The target is the DNA repair protein RadC from Flavobacteriaceae.

Target sequence: MFYQNWDIDQLYLQESFKVMLLNNANRVKGIFEVSKGGITGTLVDVRIIFGVALKSMTTAMILAHNHPSGTLKPSMPDRTLTVKIQKAAEFLDIKLLDHLIISPYSEYFSFADEGIL

Starting nanobody, numbered sequentially along the chain: EVQLVESGGGLVQAGGSLGLSCSASGLRSGILIMGWYRQAPGKQREFVARIILDSTIAYADTVKGRFTISRDNAKNTVYLQMNSLKPEDTAVYYCSSIDFDFNEYWGQGTLVTVSS

All structures and binding outcomes here come from computation, not measurement.

The first step changes the binder's Leu32 to Tyr, and the variant is predicted to perform better against the target than the starting design. This CDR1 leucine rests against the target's Leu100. Tyrosine keeps that contact, reaches the target's Ile62 and hydrogen bonds to its Asp98. A ring with a polar tip seems to suit a hydrophobic patch with an acidic rim, even though the binder's Glu104 loses its salt bridge to the target's Arg27. Tyr32 is carried forward.

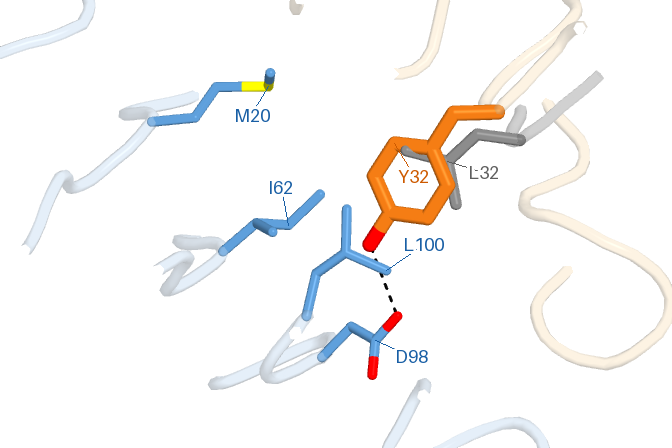
Leu32 to Tyr, with the old side chain gray, the new one orange, and the target's Met20, Ile62, Asp98 and Leu100 blue. These views use one predicted model apiece and draw its polar contacts as dashes; the text counts only contacts that most of the models share.

The next step combines Arg50 to Glu, Asp101 to Ser and Asn103 to Phe in the binder. One would expect this variant to bind far more weakly than the best design so far. Beforehand, Arg50 in CDR2 hydrogen bonds to the target's Asn26, while in CDR3 Asp101 grazes the target's N-terminal segment and Asn103 has no lasting partner. The variant cannot be placed reliably on the target, so there are no new contacts to explain the loss, and it is set aside.

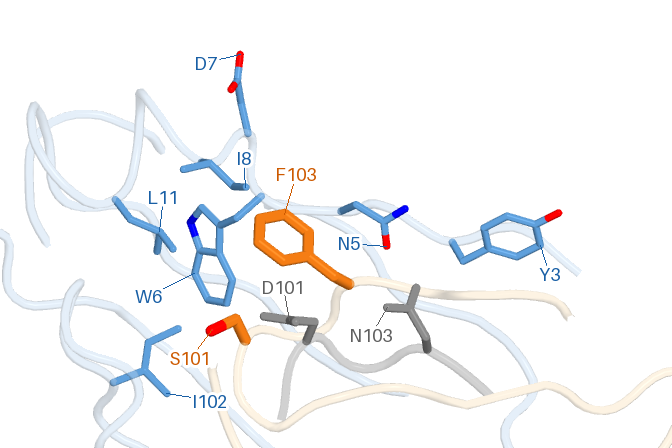
Asp101 to Ser and Asn103 to Phe, with the target's Tyr3, Asn5, Trp6 and Ile8.

Changing the binder's Asp54 to Lys gives, by the model's reckoning, a stronger binder than the best design so far. The CDR2 aspartate makes only glancing contact with Asp113, an acid on a target helix, whereas lysine lies against it. Replacing a like charge with an opposite one probably helps, although no salt bridge appears. Lys54 is kept.

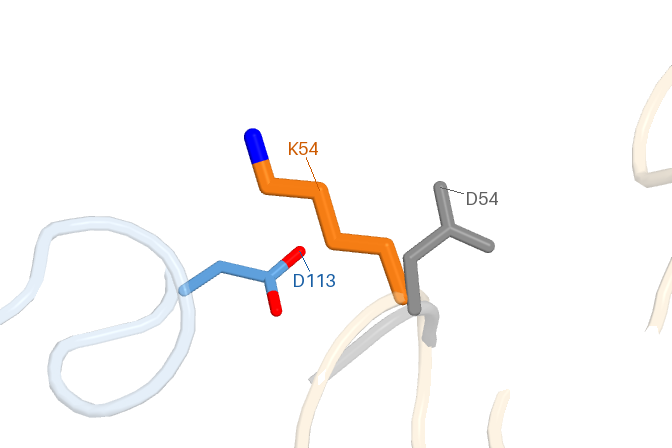
Asp54 to Lys, with the target's Asp113.

With the binder mutations Ser29 to His, Leu53 to His and Phe102 to Asp, predicted binding is much worse, and the pose shifts. His29 in CDR1 meets the target's Leu11, Pro104 and Ser106 instead of Phe2, and His53 in CDR2 hydrogen bonds to the target's Asp113. In CDR3, Phe102 covers the target's Met20, Ile31 and Ala64, but aspartate retains only Ile31. The binder's Tyr32 also loses its partners. A charge on a nonpolar patch is a plausible cause, though not an isolated one. None of the mutations is kept.

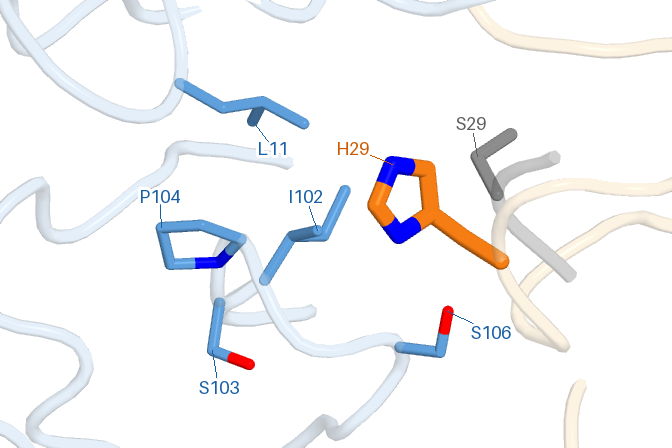
Ser29 to His, with the old binder laid onto the new pose and the target's Leu11, Pro104 and Ser106.

Following Phe100 to Arg and Asn103 to Phe in the binder's CDR3, computed binding is sharply reduced. Phe100 touches the target's Phe2, Leu100 and Tyr108. Arginine keeps only Tyr108 of these and adds a hydrogen bond to the backbone of Ser106. Phe103 settles against the target's Phe2 and Asn5, the latter just brushed before. Lost hydrophobic contact at binder position 100 may outweigh these gains, and the pair is dropped.

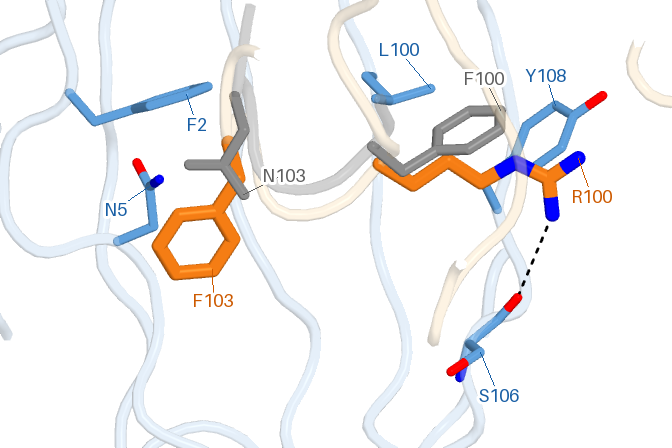
Phe100 to Arg and Asn103 to Phe, with the target's Phe2, Asn5, Leu100, Ser106 and Tyr108.

Against the best design so far, the binder mutation Lys54 to Glu likely loses on binding. Where lysine lies along the target's Asp113, glutamate hardly reaches it. Both acids tried here fare worse than lysine, which suggests that charge matters more than length. Lys54 stays.

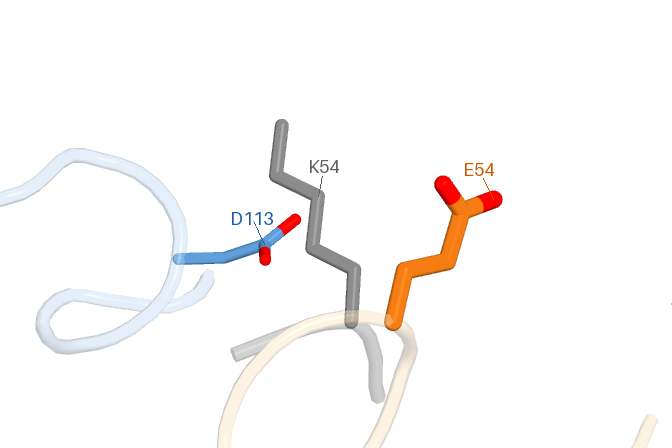
Lys54 to Glu, with the target's Asp113.

A variant carrying Arg50 to Met, Phe100 to His and Asp101 to Glu is predicted to perform far worse than the best design so far. Met50 trades a hydrogen bond to the target's Asn26 for simple contact with Asn26 and Leu22. His100 keeps the target's Leu100 and meets Ser106, but lets go of Phe2 and Tyr108. Asp101, which in the best design so far hydrogen bonds to the target's backbone from Phe2 to Gln4, gives way to a glutamate that only skims Asn5. Any of these losses could contribute, and the variant is discarded.

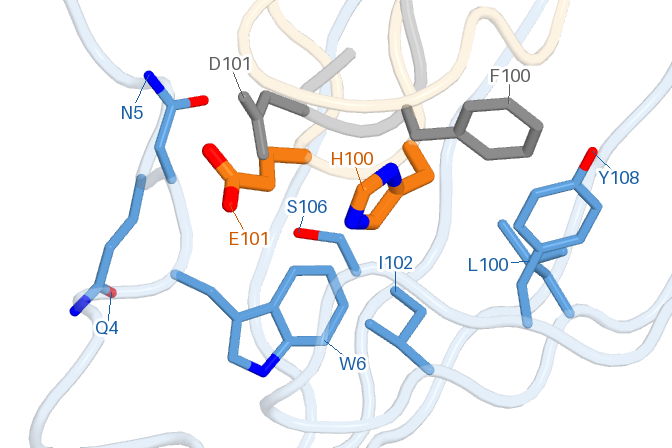
Phe100 to His and Asp101 to Glu, with the target's Gln4, Asn5, Leu100, Ser106 and Tyr108.

The next step makes Leu53 to Ala and Asp101 to Leu in the binder, and one would expect tighter binding than with the best design so far. Alanine withdraws from the target's Tyr108 and scarcely touches Asp113, while the neighboring binder residue Ser55 gains a backbone hydrogen bond to Asp113. Leu101 gives up the aspartate's bonds to the target's Phe2, Tyr3 and Gln4, instead pairing backbone to backbone with Trp6 and leaning on it. The binder's Phe102 now reaches Trp6 too. The mutations cannot be credited separately here, and both are carried forward.

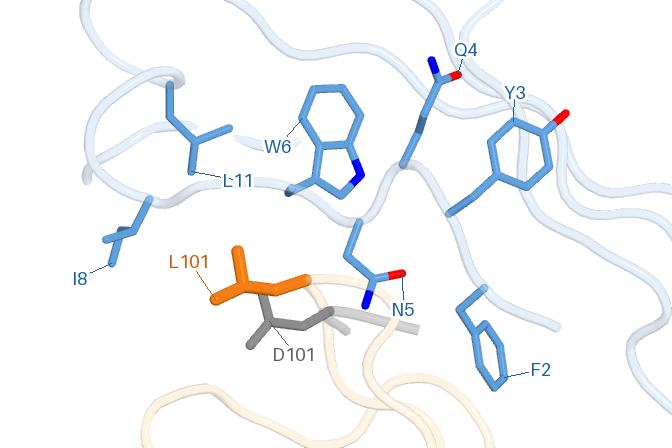
Asp101 to Leu, with the target's Phe2, Tyr3, Gln4 and Trp6.

By the model's reckoning, changing the binder's Ser55 to Thr gives about as good a binder as the best design so far. Both residues hydrogen bond to the target's Asp113 through backbone and side chain. Threonine adds some close contact, but the shared hydroxyl and backbone appear to do the work. Ser55 remains.

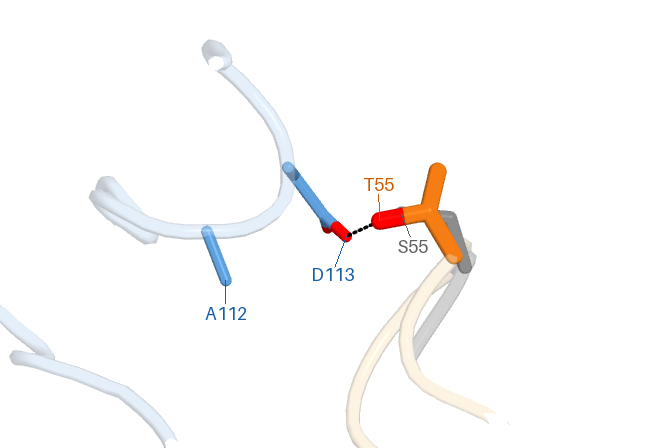
Ser55 to Thr, with the target's Ala112 and Asp113.

Under Arg50 to Tyr in the binder, predicted binding is essentially unaffected. Arginine's hydrogen bond to the target's Asn26 is replaced by a ring resting against the same loop residue. That bond and the positive charge therefore seem dispensable when tyrosine fills the space. Arg50 is retained.

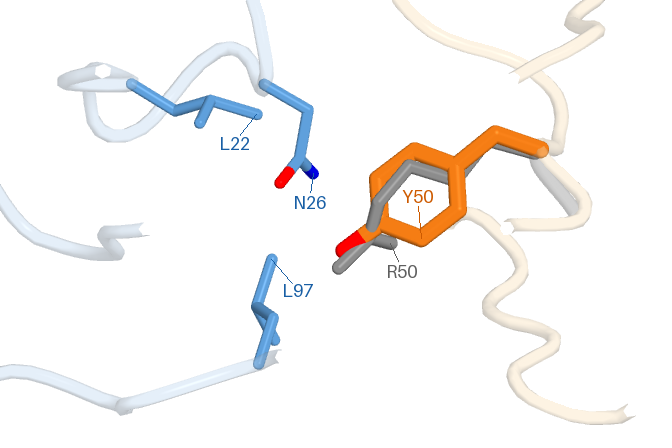
Arg50 to Tyr, with the target's Leu22, Asn26 and Leu97.

Following the binder mutations Arg28 to Met, Ser55 to Arg and Phe102 to Ile, modelled binding is greatly reduced. Position 28 in CDR1 is marginal with either residue. Arg55 reaches the backbone of the target's Asp113 but loses the hydrogen bonds that serine makes. Ile102 keeps the target's Trp6, Met20 and Ile31 and gains a backbone bond to Tyr3, yet misses Ala64, and the binder's Leu101 loses its backbone pairing with Trp6. Either disturbed site could be responsible, and the set is dropped.

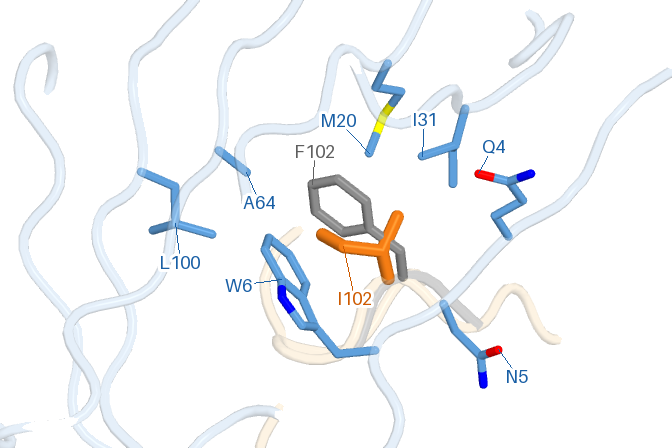
Phe102 to Ile, with the target's Trp6, Met20, Ile31 and Ala64.

Against the best design so far, the binder mutation Leu101 to Ala likely loses on binding. Alanine still touches the target's Trp6, but the backbone hydrogen bond disappears. Since alanine has the same backbone groups, the larger side chain presumably helps hold the two segments in register. Leu101 stays.

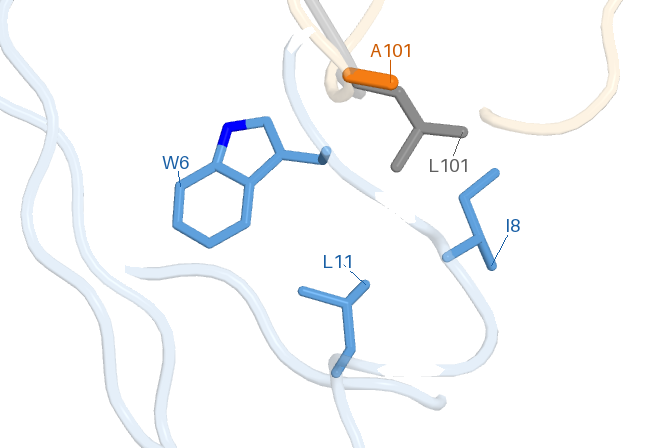
Leu101 to Ala, with the target's Trp6, Ile8 and Leu11.

Combining Tyr32 to Leu, Phe100 to Leu and Leu101 to Asp gives a variant predicted to perform far worse than the best design so far. Leu32 forfeits the target's Ile62 and Asp98, and Asp101 finds no stable partner in place of Trp6. The binder's Leu100 keeps the target's Tyr108 but exchanges the target's Leu100 for Ser106. The reversions at 32 and 101 could account for the loss, so little can be inferred about position 100. The variant is set aside.

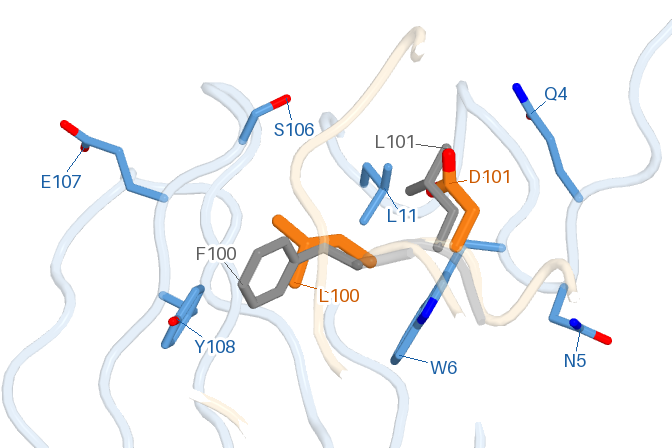
Phe100 to Leu and Leu101 to Asp, with the target's Trp6, Ser106 and Tyr108.

With the binder's Ile98 changed to Arg, one would expect weaker binding than with the best design so far. Like isoleucine, this CDR3 arginine touches the target's Met20, and it also reaches Val28. However, the binder's Phe100 leaves the target's Leu100, and the binder's Leu101 loses its backbone bond to Trp6. A long, charged side chain on this nonpolar surface may unsettle the rest of the loop. Ile98 is retained.

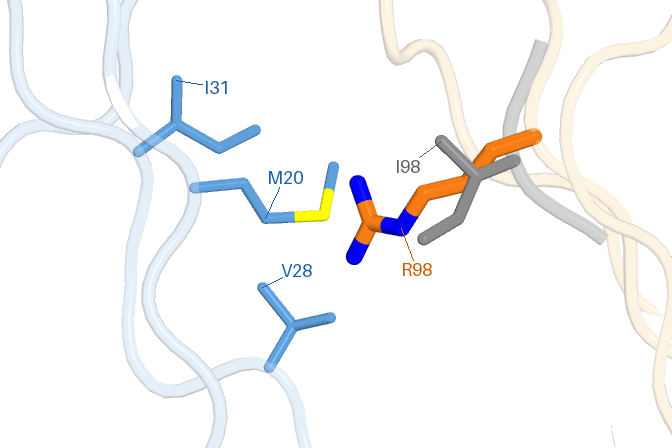
Ile98 to Arg, with the target's Met20, Val28 and Ile31.

Phe100 to Leu, Asn103 to Lys and Glu104 to Ile, all in CDR3, make what the model reckons a stronger binder than the best design so far. The leucine keeps phenylalanine's contacts with the target's Leu100 and Tyr108 and adds Ile102 and Ser106. Lys103 lies against the target's Asn5 instead of hydrogen bonding to it. Ile104 meets the target's Tyr3 and Val28, where glutamate only grazes Val28. Broader nonpolar contact probably helps, though no single mutation can take the credit. All three are carried forward.

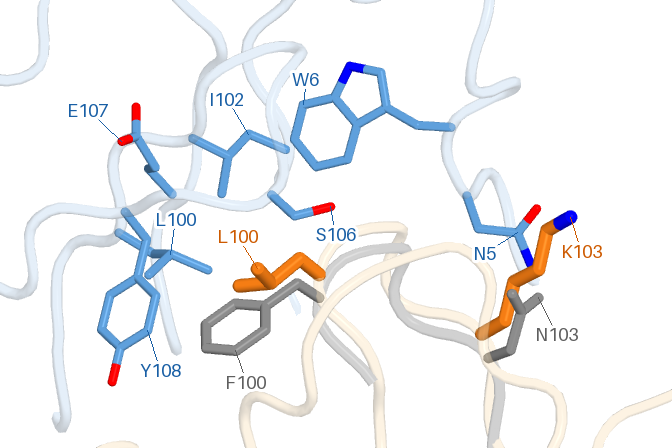
Phe100 to Leu and Asn103 to Lys, with the target's Asn5, Leu100, Ile102, Ser106 and Tyr108.

Under Ile33 to Val and Ala53 to Thr in the binder, predicted binding is worse. Valine in CDR1 loses isoleucine's faint contact with the target's Met20 and Ile62. Thr53 touches the target's Tyr108, as alanine now does, and adds a hydrogen bond to Asp113, but the binder's Lys54 and Ser55 lose their backbone bonds to that acid. The new bond may come at the expense of a better arrangement. Neither mutation is kept.

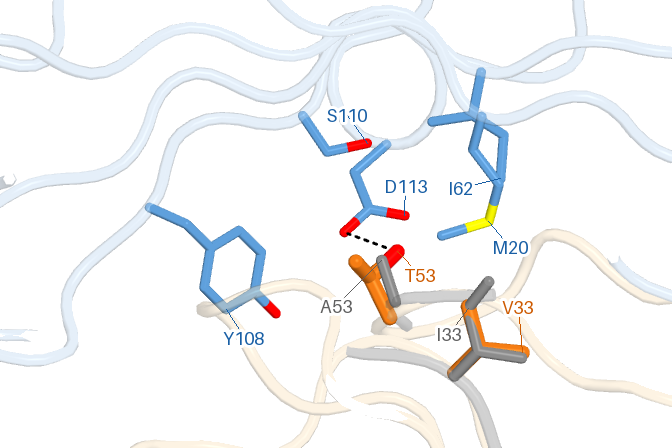
Ala53 to Thr and Ile33 to Val, with the target's Met20, Ile62, Tyr108 and Asp113.

Following Gly30 to Lys and Tyr32 to Asn in the binder's CDR1, computed binding falls steeply. Lys30 makes fuller contact with the target's Ser106 than glycine does. Asn32 keeps the target's Leu100 but not Ile62 or Asp98, and the binder's Leu100 slips off the target's Leu100 and Ile102. This fits the earlier preference for tyrosine, although losing a flexible glycine may also matter. The pair is discarded.

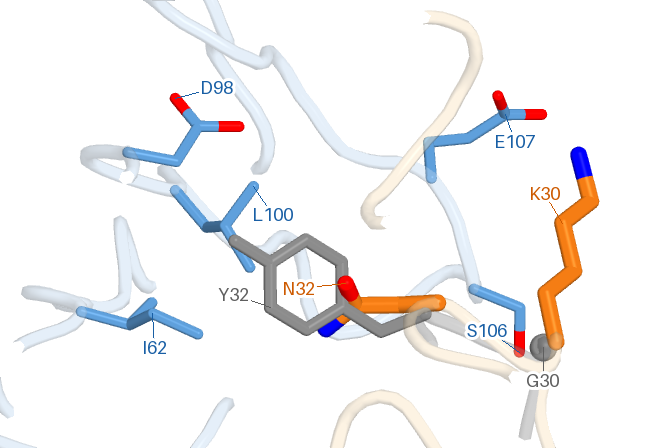
Tyr32 to Asn and Gly30 to Lys, with the target's Ile62, Asp98, Leu100 and Ser106.

Against the best design so far, the binder mutation Ser29 to Asn likely ties on binding. Serine just brushes the target's Ser106, and asparagine is similarly peripheral to Ser106 and Ile8. The binder's framework Arg45 loses a backbone hydrogen bond to the target's Arg27 without evident cost. Ser29 remains.

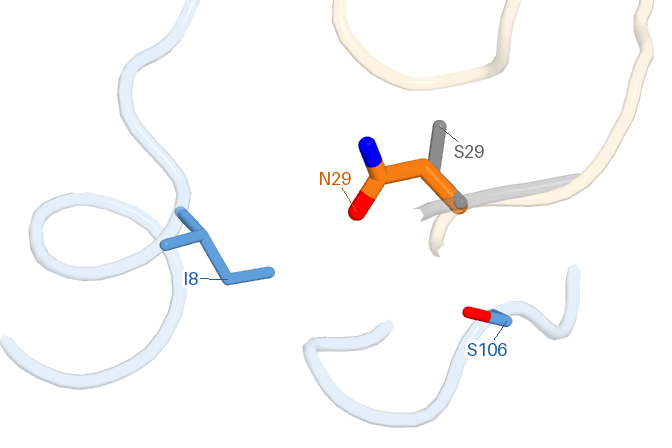
Ser29 to Asn, with the target's Ile8 and Ser106.

The best design overall carries Tyr32, Ala53, Lys54, Leu100, Leu101, Lys103 and Ile104. Its interface is modelled with confidence, and it is predicted to bind far better than the starting nanobody.

Final sequence: EVQLVESGGGLVQAGGSLGLSCSASGLRSGIYIMGWYRQAPGKQREFVARIIAKSTIAYADTVKGRFTISRDNAKNTVYLQMNSLKPEDTAVYYCSSIDLLFKIYWGQGTLVTVSS

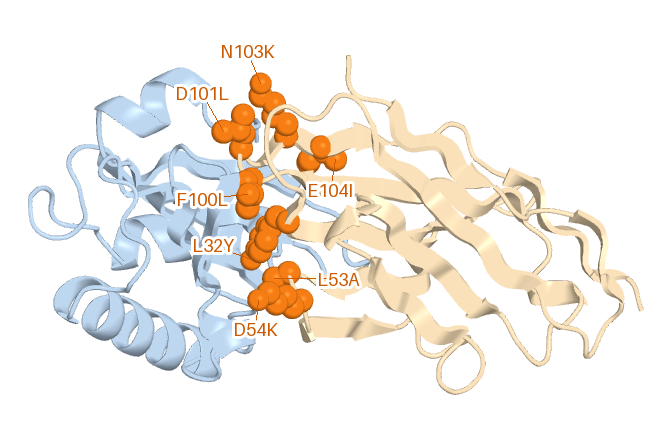
The final complex, with the target pale blue, the binder pale orange and the side chains that differ from the start as orange spheres.

The predictions favor a binder that covers the target's hydrophobic strands. Binder position 32 is best served by tyrosine, which spans the target's Ile62 and Leu100 and bonds to Asp98. In CDR3, the favored set is nonpolar: Ile98 on the target's Met20, Leu100 beside the target's Leu100, Ile102 and Tyr108, Phe102 across Met20, Ile31 and Ala64, and Ile104 near Tyr3 and Val28. At binder position 101, leucine is preferred to alanine, apparently because it supports backbone pairing with the target's Trp6.

Around the target's Asp113, the predictions favor lysine at binder position 54, a small hydroxyl residue at 55 and, less certainly, alanine at 53. The binder's framework Tyr37 and Phe47 meet the target's Asn26, where position 50 accepts arginine or tyrosine. The things to avoid are an acid at 54, arginine at 98 and smaller residues at 32 or 101. Charged or polar replacements at 100 and 102 also look unfavorable, although they were tried only alongside other mutations.